Mutating a minibinder against a DUF3750 domain-containing protein

The target was a DUF3750 domain-containing protein from Cyanobacteriota.

Target sequence: METVVELRAAKIPFIGFIAVHYWYVIIRGKQKDRWEVWQTQSLSQDSWGHLHKNLMPSENGVGNGASWCETIWTDTLGNKLAETIENSPIIYPYNYSYRYFPGPNSNTYVKWILKQANCDYRLSIKGIGQHY

Starting binder sequence: DPERAHAEFLRLAARELREKNPDVNRPQARAFIRELFEGAALYTDNPEVQAAAREALRVLDEKAGSSFF

Predicted starting complex, target first:
Amino acid sequence: METVVELRAAKIPFIGFIAVHYWYVIIRGKQKDRWEVWQTQSLSQDSWGHLHKNLMPSENGVGNGASWCETIWTDTLGNKLAETIENSPIIYPYNYSYRYFPGPNSNTYVKWILKQANCDYRLSIKGIGQHY
Amino acid sequence: DPERAHAEFLRLAARELREKNPDVNRPQARAFIRELFEGAALYTDNPEVQAAAREALRVLDEKAGSSFF
């Protein structure tokens, strides 16, 4: 069964002209797992501070706004990204810190995953916090 | 260079505020944008980031409908 990793984005309310929220969706057959860092902190089986698995439906934007699929990865890179994302509760260093800019924020997490997986995909400049 | 990238973002933000004329008259939106620019200036002593943040804040104040004058 092939693993697909989606990068999804939505405009951040009030500042969408300069800022987007990025997240991953890992797709295996009919199963979709949304992985994101979010401003709300929680501790549960599927939340590790600001890092969440399936906090909300995979395609929900911010404030019930629209989202879009920016790109996907399949094959070896898709598998590497999915493995990195699924290990991130253990290895991501900023689970318990959050600041919209300069970070750490949702896009800090997304960029961090790309770097860990040796993926050279370039996020939009509106992915604020990616350079934290 | 992360600090160069942060300064470039702040300059983009100032340009977008100036050219696109987004609605920053809502107090909540203005406060959010201000916190974002001020946070950038607080995180580093880098003069390029400081200058870009100061300019972005100046433009924000010019565009906002509310006043503290």
């Amino acid at each position: 069964m092939e693993t697909v990793v989606e990068l999804r984005a939505a405009k951040i309310p009030f500042i969408g002209f300069i800022a987007v929220h990025y997240w991953y969706v890992i797709i295996r057959g009919k199963q979709k797992d949304r992985w994101e860092v979010w401003q709300t902190q929680s501790l549960s089986q599927d939340s590790w501070g600001h890092l969440h698995k399936n906090l909300m439906p995979s395609e929900n934007g911010v404030g019930n706004g629209a989202s879009w699929c920016e790109t996907i990865w399949t094959d070896t890179l898709g598998n590497k990204l999915a493995e990195t994302i699924e290990n991130s509760p253990i290895i991501y260093p900023y689970n318990y810190s959050y600041r919209y800019f300069p970070g750490p924020n949702s896009n800090t997490y997304v960029k961090w995953i790309l770097k860990q997986a040796n993926c050279d995909y370039r996020l939009s400049i509106k992915g604020i916090g990616q350079h934290y | 260079d992360p600090e160069r990238a942060h300064a470039e973002f702040l300059r983009l933000a100032a340009r977008e505020l100036r050219e696109k004329n987004p609605d920053v008259n809502r107090p909540q939106a203005r406060a959010f944008i201000r916190e974002l620019f001020e946070g950038a200036a607080l995180y580093t002593d880098n003069p390029e980031v400081q200058a870009a943040a100061r300019e972005a804040l100046r433009v924000l104040d010019e565009k906002a409908g509310s006043s503290f004058f």

Nothing was measured in a laboratory: every structure and every outcome below was a computational prediction.

Design 1. The starting binder, the first parent, received F32Q in helix 2, where the phenylalanine lay against target I12, I15 and Y100. Carrying F32Q, the binder was predicted to bind about as well as the parent. The glutamine lost both isoleucine contacts but stayed against Y100 and formed a hydrogen bond to it, which may have offset the loss. The parent was kept.

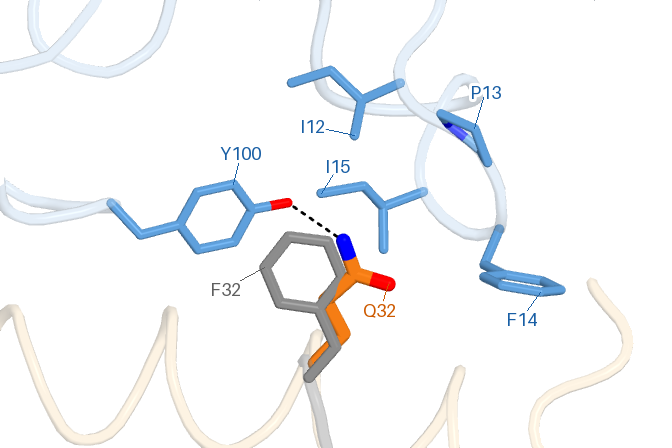
F32Q beside target I12, I15 and Y100, with the old side chain in gray, the new one in orange and target residues in blue. Each close-up shows one of several predicted models, with close polar atoms joined by dashes; the text counts only contacts that most of the models share.

Design 2. A5R replaced a helix 1 alanine that touched target H131. With A5R applied, predicted binding was maintained. The arginine also rested on H131 and found no new partner, so its length and charge apparently added little. The mutation was not carried forward.

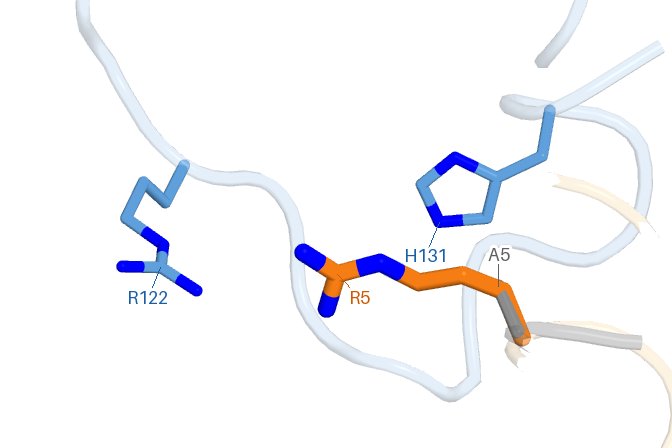
A5R with target R122 and H131.

Design 3. H6A and F9I changed two helix 1 residues: H6 touched target F101, while F9 sat among target I18, F101 and I128. The pair left predicted affinity greatly diminished versus the parent. The binder could not be placed reliably, so its new contacts were unknown. Removing two rings from around F101 may have been costly, but neither mutation could be blamed individually. Both were dropped.

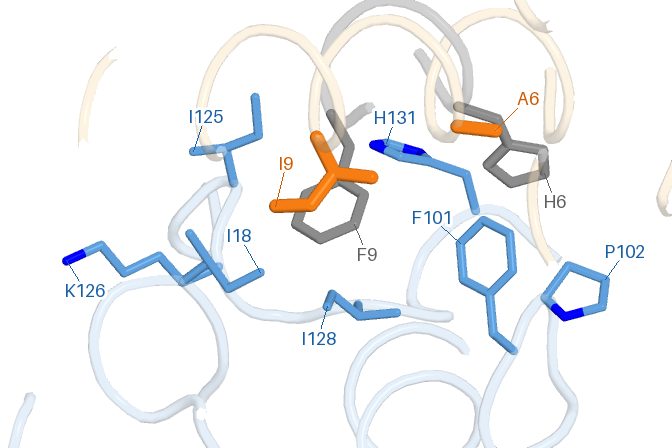
H6A and F9I with target I18, F101 and I128.

Design 4. A40G removed the methyl group through which this helix 2 position met target F101. In silico, the variant's affinity declined steeply relative to the parent, and no dependable binding arrangement emerged. Glycine offers no side chain for packing and tends to destabilize helices, and either effect could have contributed. Alanine stayed.

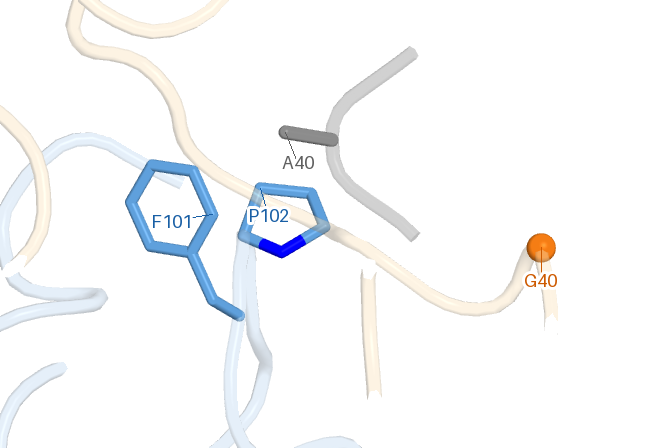
A40G, overlaid on the parent's pose, near target F101 and P102.

Design 5. H6A was paired with Q28E, altering the histidine beside target F101 and a helix 2 glutamine beside target F14. Carrying both, the design was expected to be a weaker binder than the parent. Its position on the target was uncertain. Either the lost ring or a new charge next to a hydrophobic residue could have been responsible, and neither mutation was kept.

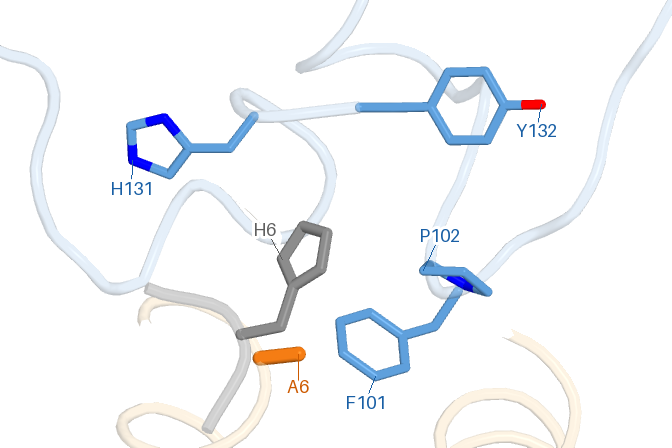
H6A, one of the two mutations, with target F101 and P102.

Design 6. H6A was next made alone, trimming the histidine that leaned on target F101. With H6A applied, modelled binding was reduced, again without a trustworthy placement. This mutation was therefore enough for a loss like that of design 5, plausibly because alanine could not replace the ring against F101. The larger loss in design 3 suggested that F9I had done further harm. Histidine was retained.

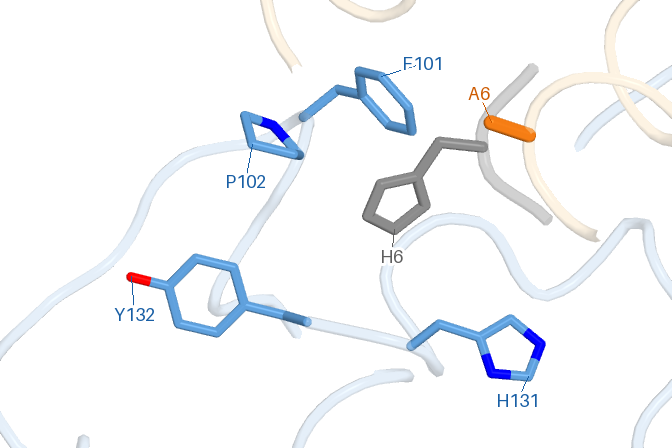
H6A near target F101, P102 and H131.

Design 7. F9L put leucine in place of the ring that contacted target I18, F101 and I128. Predicted affinity was diminished versus the parent. The complex was too uncertain for contacts to be read, but hydrophobicity alone seemed insufficient here: a flat aromatic ring probably fitted better than a smaller, branched chain. The parent stood.

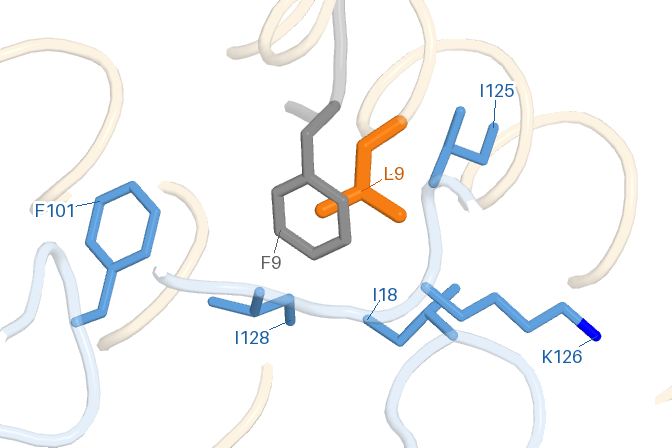
F9L among target I18, F101 and I128.

Design 8. F32M exchanged the phenylalanine against target I12, I15 and Y100 for a flexible methionine. In silico, affinity fell far below the parent's, and the mutation was discarded. No reliable structure was available to explain why methionine fared badly where the more polar glutamine had been tolerated.

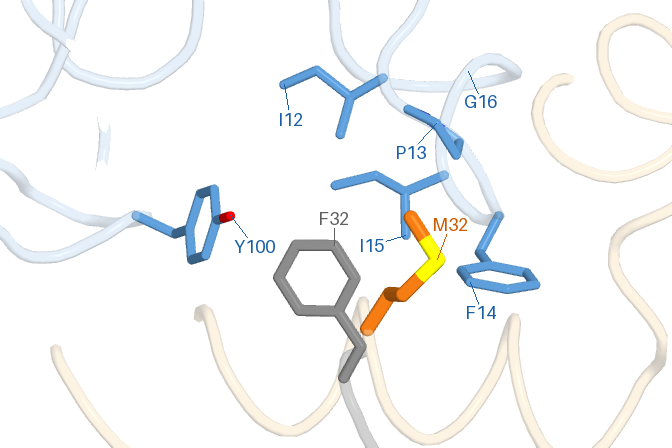
F32M, overlaid on the parent's pose, with target I12, I15 and Y100.

Design 9. F9Y added a hydroxyl to the ring lying among target I18, F101 and I128. Carrying F9Y, the binder was predicted to bind more strongly than the parent. The tyrosine formed a hydrogen bond to the backbone of target I18 and nestled against target F101, I125 and I128. Elsewhere, binder L36 reached target I128, while binder Q28 left target F14. The gain probably came from adding a polar anchor while preserving aromatic packing. This design became the parent.

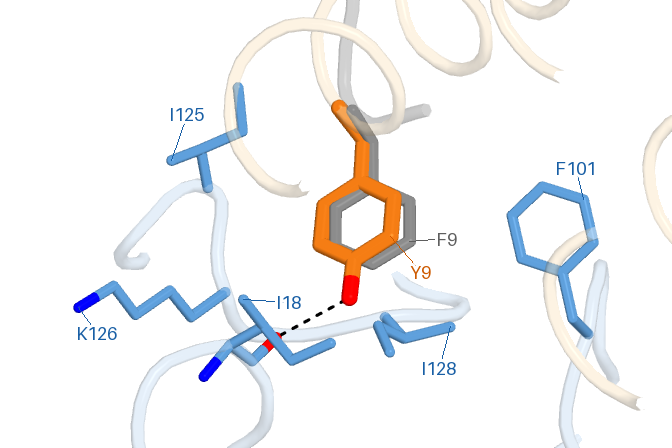
F9Y with target I18, F101, I125 and I128.

Design 10. L36M altered a helix 2 leucine that now touched target Y100, F101 and I128. With L36M applied, computed binding was reduced. Of those partners, methionine kept only F101, although binder Y43 picked up target Y132. The branched leucine seemingly filled this space better than a linear chain, and it was kept.

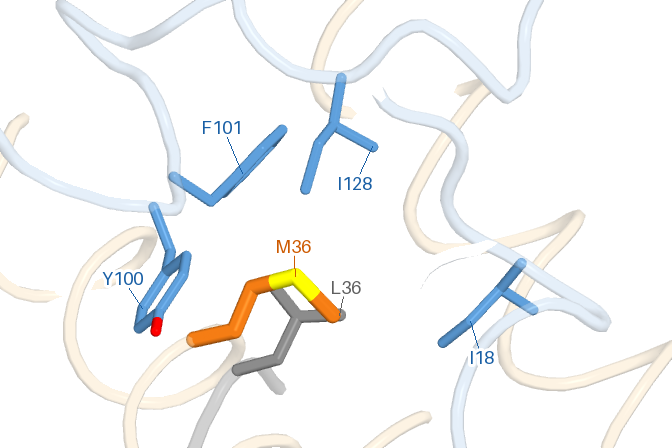
L36M with target Y100, F101 and I128.

Design 11. Y9I and F32Q were combined. Binder Y9 had supplied the hydrogen bond to target I18 and contacts with target F101, I125 and I128, while binder F32 met target I15 and Y100. Predicted affinity was sharply diminished versus the parent, and the binding geometry was unresolved. Since F32Q had been neutral earlier, loss of the tyrosine's ring and hydroxyl was the likelier cause, though this design did not isolate it. The pair was dropped.

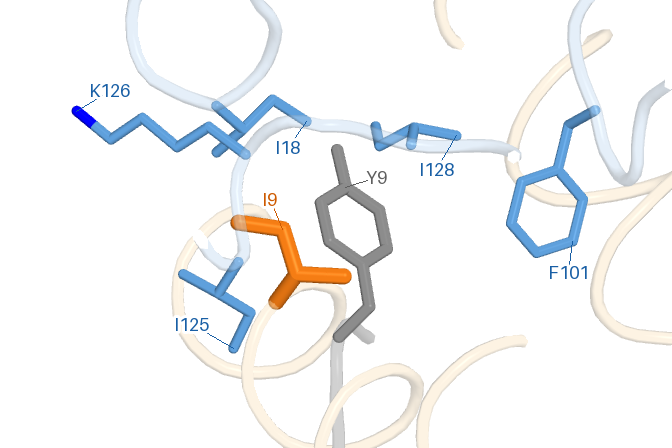
Y9I, one of the two mutations, with target I18, F101, I125 and I128.

Design 12. V24W placed tryptophan in the binder's loop, where valine had made no consistent contact with the target. In silico, the variant's affinity declined relative to the parent. Binder W24 and K20 both met target F17, but binder P22 and I33 lost their hold on it. The bulky ring appeared to displace existing packing with something less useful, and valine stayed.

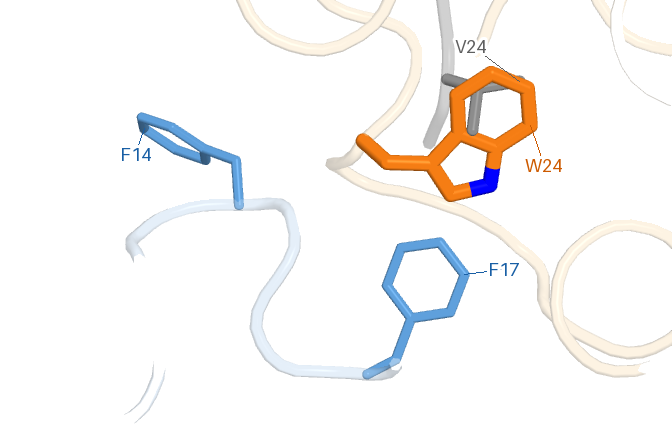
V24W beside target F14 and F17.

Design 13. E16D came with Y43F. Binder E16 lay along target F17 and I18 and formed a salt bridge with target K126, while binder Y43 covered target F101 and P102. Carrying both mutations, the binder was expected to be far weaker than the parent. The aspartate only grazed F17 and I18 and made no salt bridge, and the phenylalanine sat on target R99 and P102. Binder L36 also lost target I128, while binder Q28 regained target F14. Shorter reach at 16 or shifted packing at 43 could have explained the loss. Neither mutation was adopted.

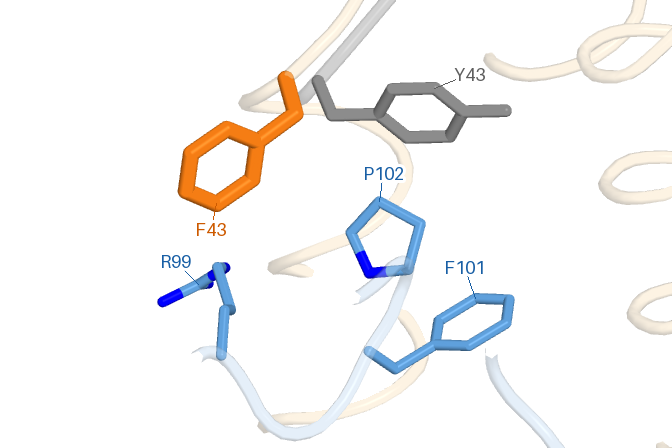
Y43F, one of the two mutations, with target R99, F101 and P102.

Design 14. F32Q was paired with A40M, changing the ring against target I15 and Y100 and the alanine against target F101. With both applied, predicted binding was enhanced. Glutamine touched I15, and methionine lay on F101. Binder Y9 and I33 gained packing against target I18, while binder L36 lost target Y100. The longer methionine may have covered F101 more fully, although this design alone could not divide the credit. Both mutations passed into the new parent.

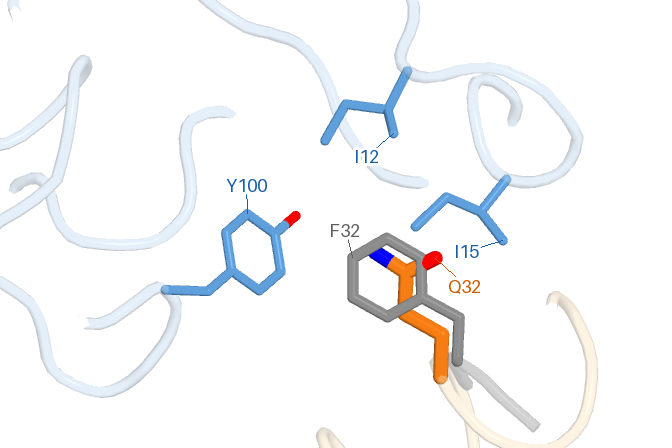
F32Q, one of the two mutations, with target I12, I15 and Y100.

Design 15. M40R replaced the methionine on target F101 with arginine. Modelled affinity was greatly diminished versus the parent. The arginine scarcely reached F101, and binder Y43 came away from target F101 and P102, although binder E16 regained its salt bridge with target K126. A charged group probably suited this hydrophobic patch poorly, so length alone was not enough. Methionine remained.

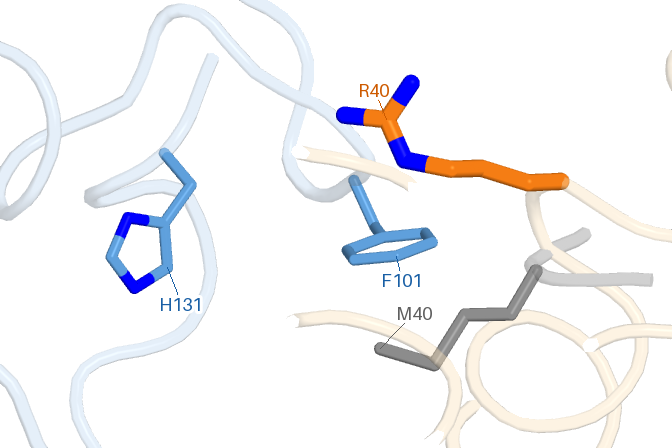
M40R near target F101 and H131.

Design 16. A5R was repeated in the current parent, where the alanine still touched target H131. In silico, affinity declined this time, and the mutation was set aside. The arginine kept the H131 contact but lay close to target R122, suggesting repulsion between positive charges. The contrast with design 2 showed that a mutation's predicted effect could depend on the rest of the binder.

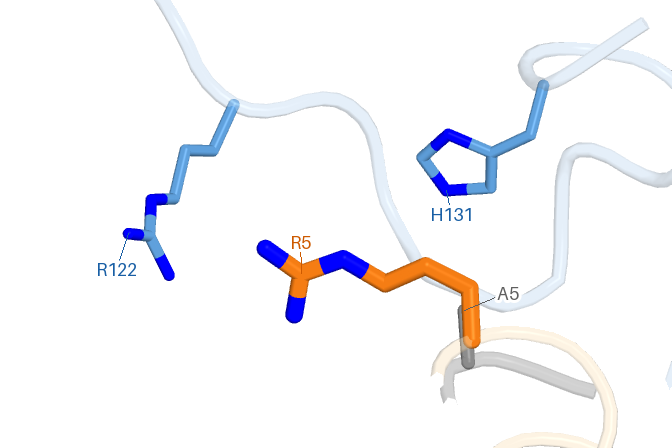
A5R alongside target R122 and H131.

Design 17. A13M enlarged a helix 1 alanine that sat against target I18. Carrying A13M, the binder was predicted to be much weaker than the parent, and it had no well-defined position on the target. There was probably too little room beside I18 for a long side chain. Alanine was kept.

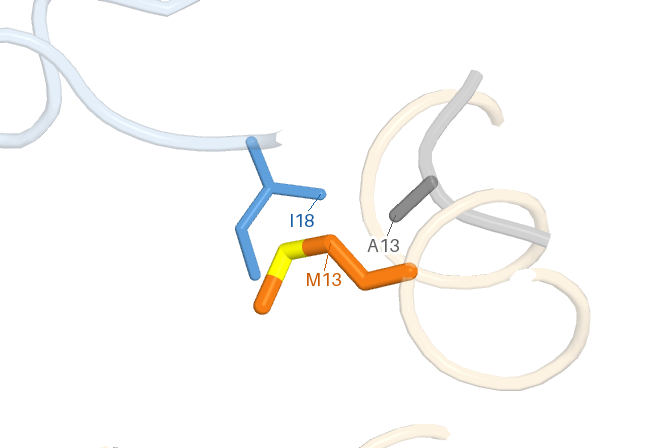
A13M beside target I18.

Design 18. M40A returned the methionine on target F101 to alanine, leaving binder Q32 in place. With M40A applied, computed binding was greatly reduced. Alanine still touched F101, but binder I33, L36 and Y43 lost target I18, I128 and F101, respectively. New contacts from binder Y9 to F101, and from binder Q28 and A29 to target F14, evidently did not compensate. This reversal isolated M40 and pointed to it as the source of the gain in design 14, perhaps through better seating of helix 2. The parent was unchanged.

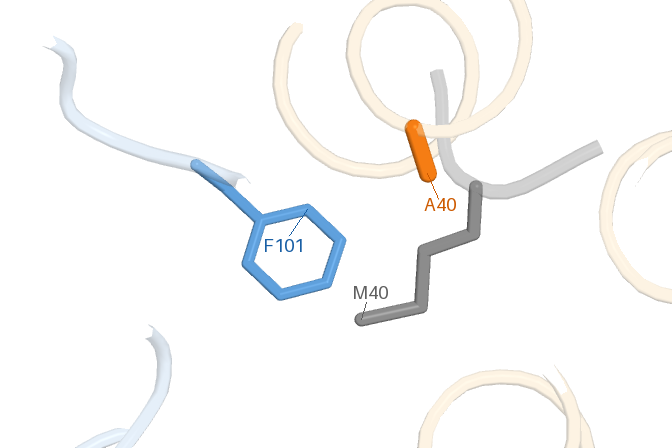
M40A beside target F101.

Design 19. L12F introduced a ring at a helix 1 position where leucine touched target K126. Predicted affinity improved over the parent. Phenylalanine kept K126 and also reached target I18 and I125. Binder Y9 and I33 gave up their packing against I18, although the tyrosine's hydrogen bond survived, and binder Q28 returned to target F14. The broader side chain probably helped by bridging neighboring hydrophobic surfaces. L12F was kept.

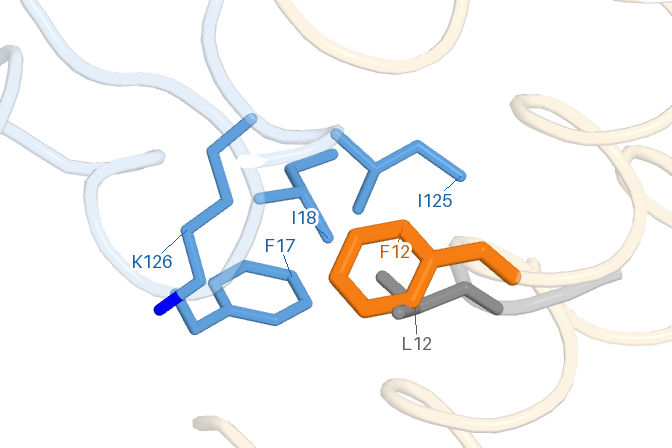
L12F with target I18, I125 and K126.

Design 19 was the best overall. It carried F9Y, L12F, F32Q and A40M, and was predicted to bind far better than the starting binder, with a confidently modelled interface.

Final binder sequence: DPERAHAEYLRFAARELREKNPDVNRPQARAQIRELFEGMALYTDNPEVQAAAREALRVLDEKAGSSFF

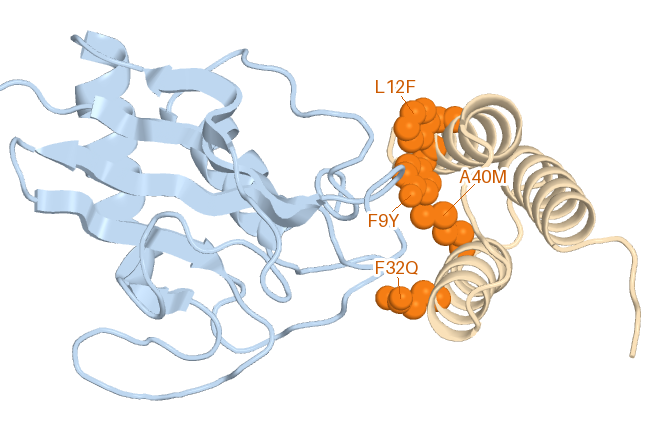
The final complex, with the target in pale blue, the binder in pale orange and side chains that differ from the start as orange spheres.

The predictions favored a binder that closely covered the target's hydrophobic loop residues, especially F17, I18, F101, I125 and I128. On binder helix 1, that meant tyrosine at 9 for aromatic packing and a hydrogen bond to the target's backbone, phenylalanine at 12, histidine at 6, and small alanines at 5 and 13. On helix 2, they favored branched leucine at 36 and long, uncharged methionine at 40, both against target F101. Position 32 accepted phenylalanine or glutamine. Binder E16 and Y43 appeared worth preserving, although they were only changed together.

The predictions disfavored aliphatic replacements at binder position 9, alanine at 6, methionine at 13, 32 or 36, and tiny or positively charged residues at 40. They also argued against tryptophan at loop position 24, where new contacts came at the expense of existing ones, and against bringing a positive charge close to target R122.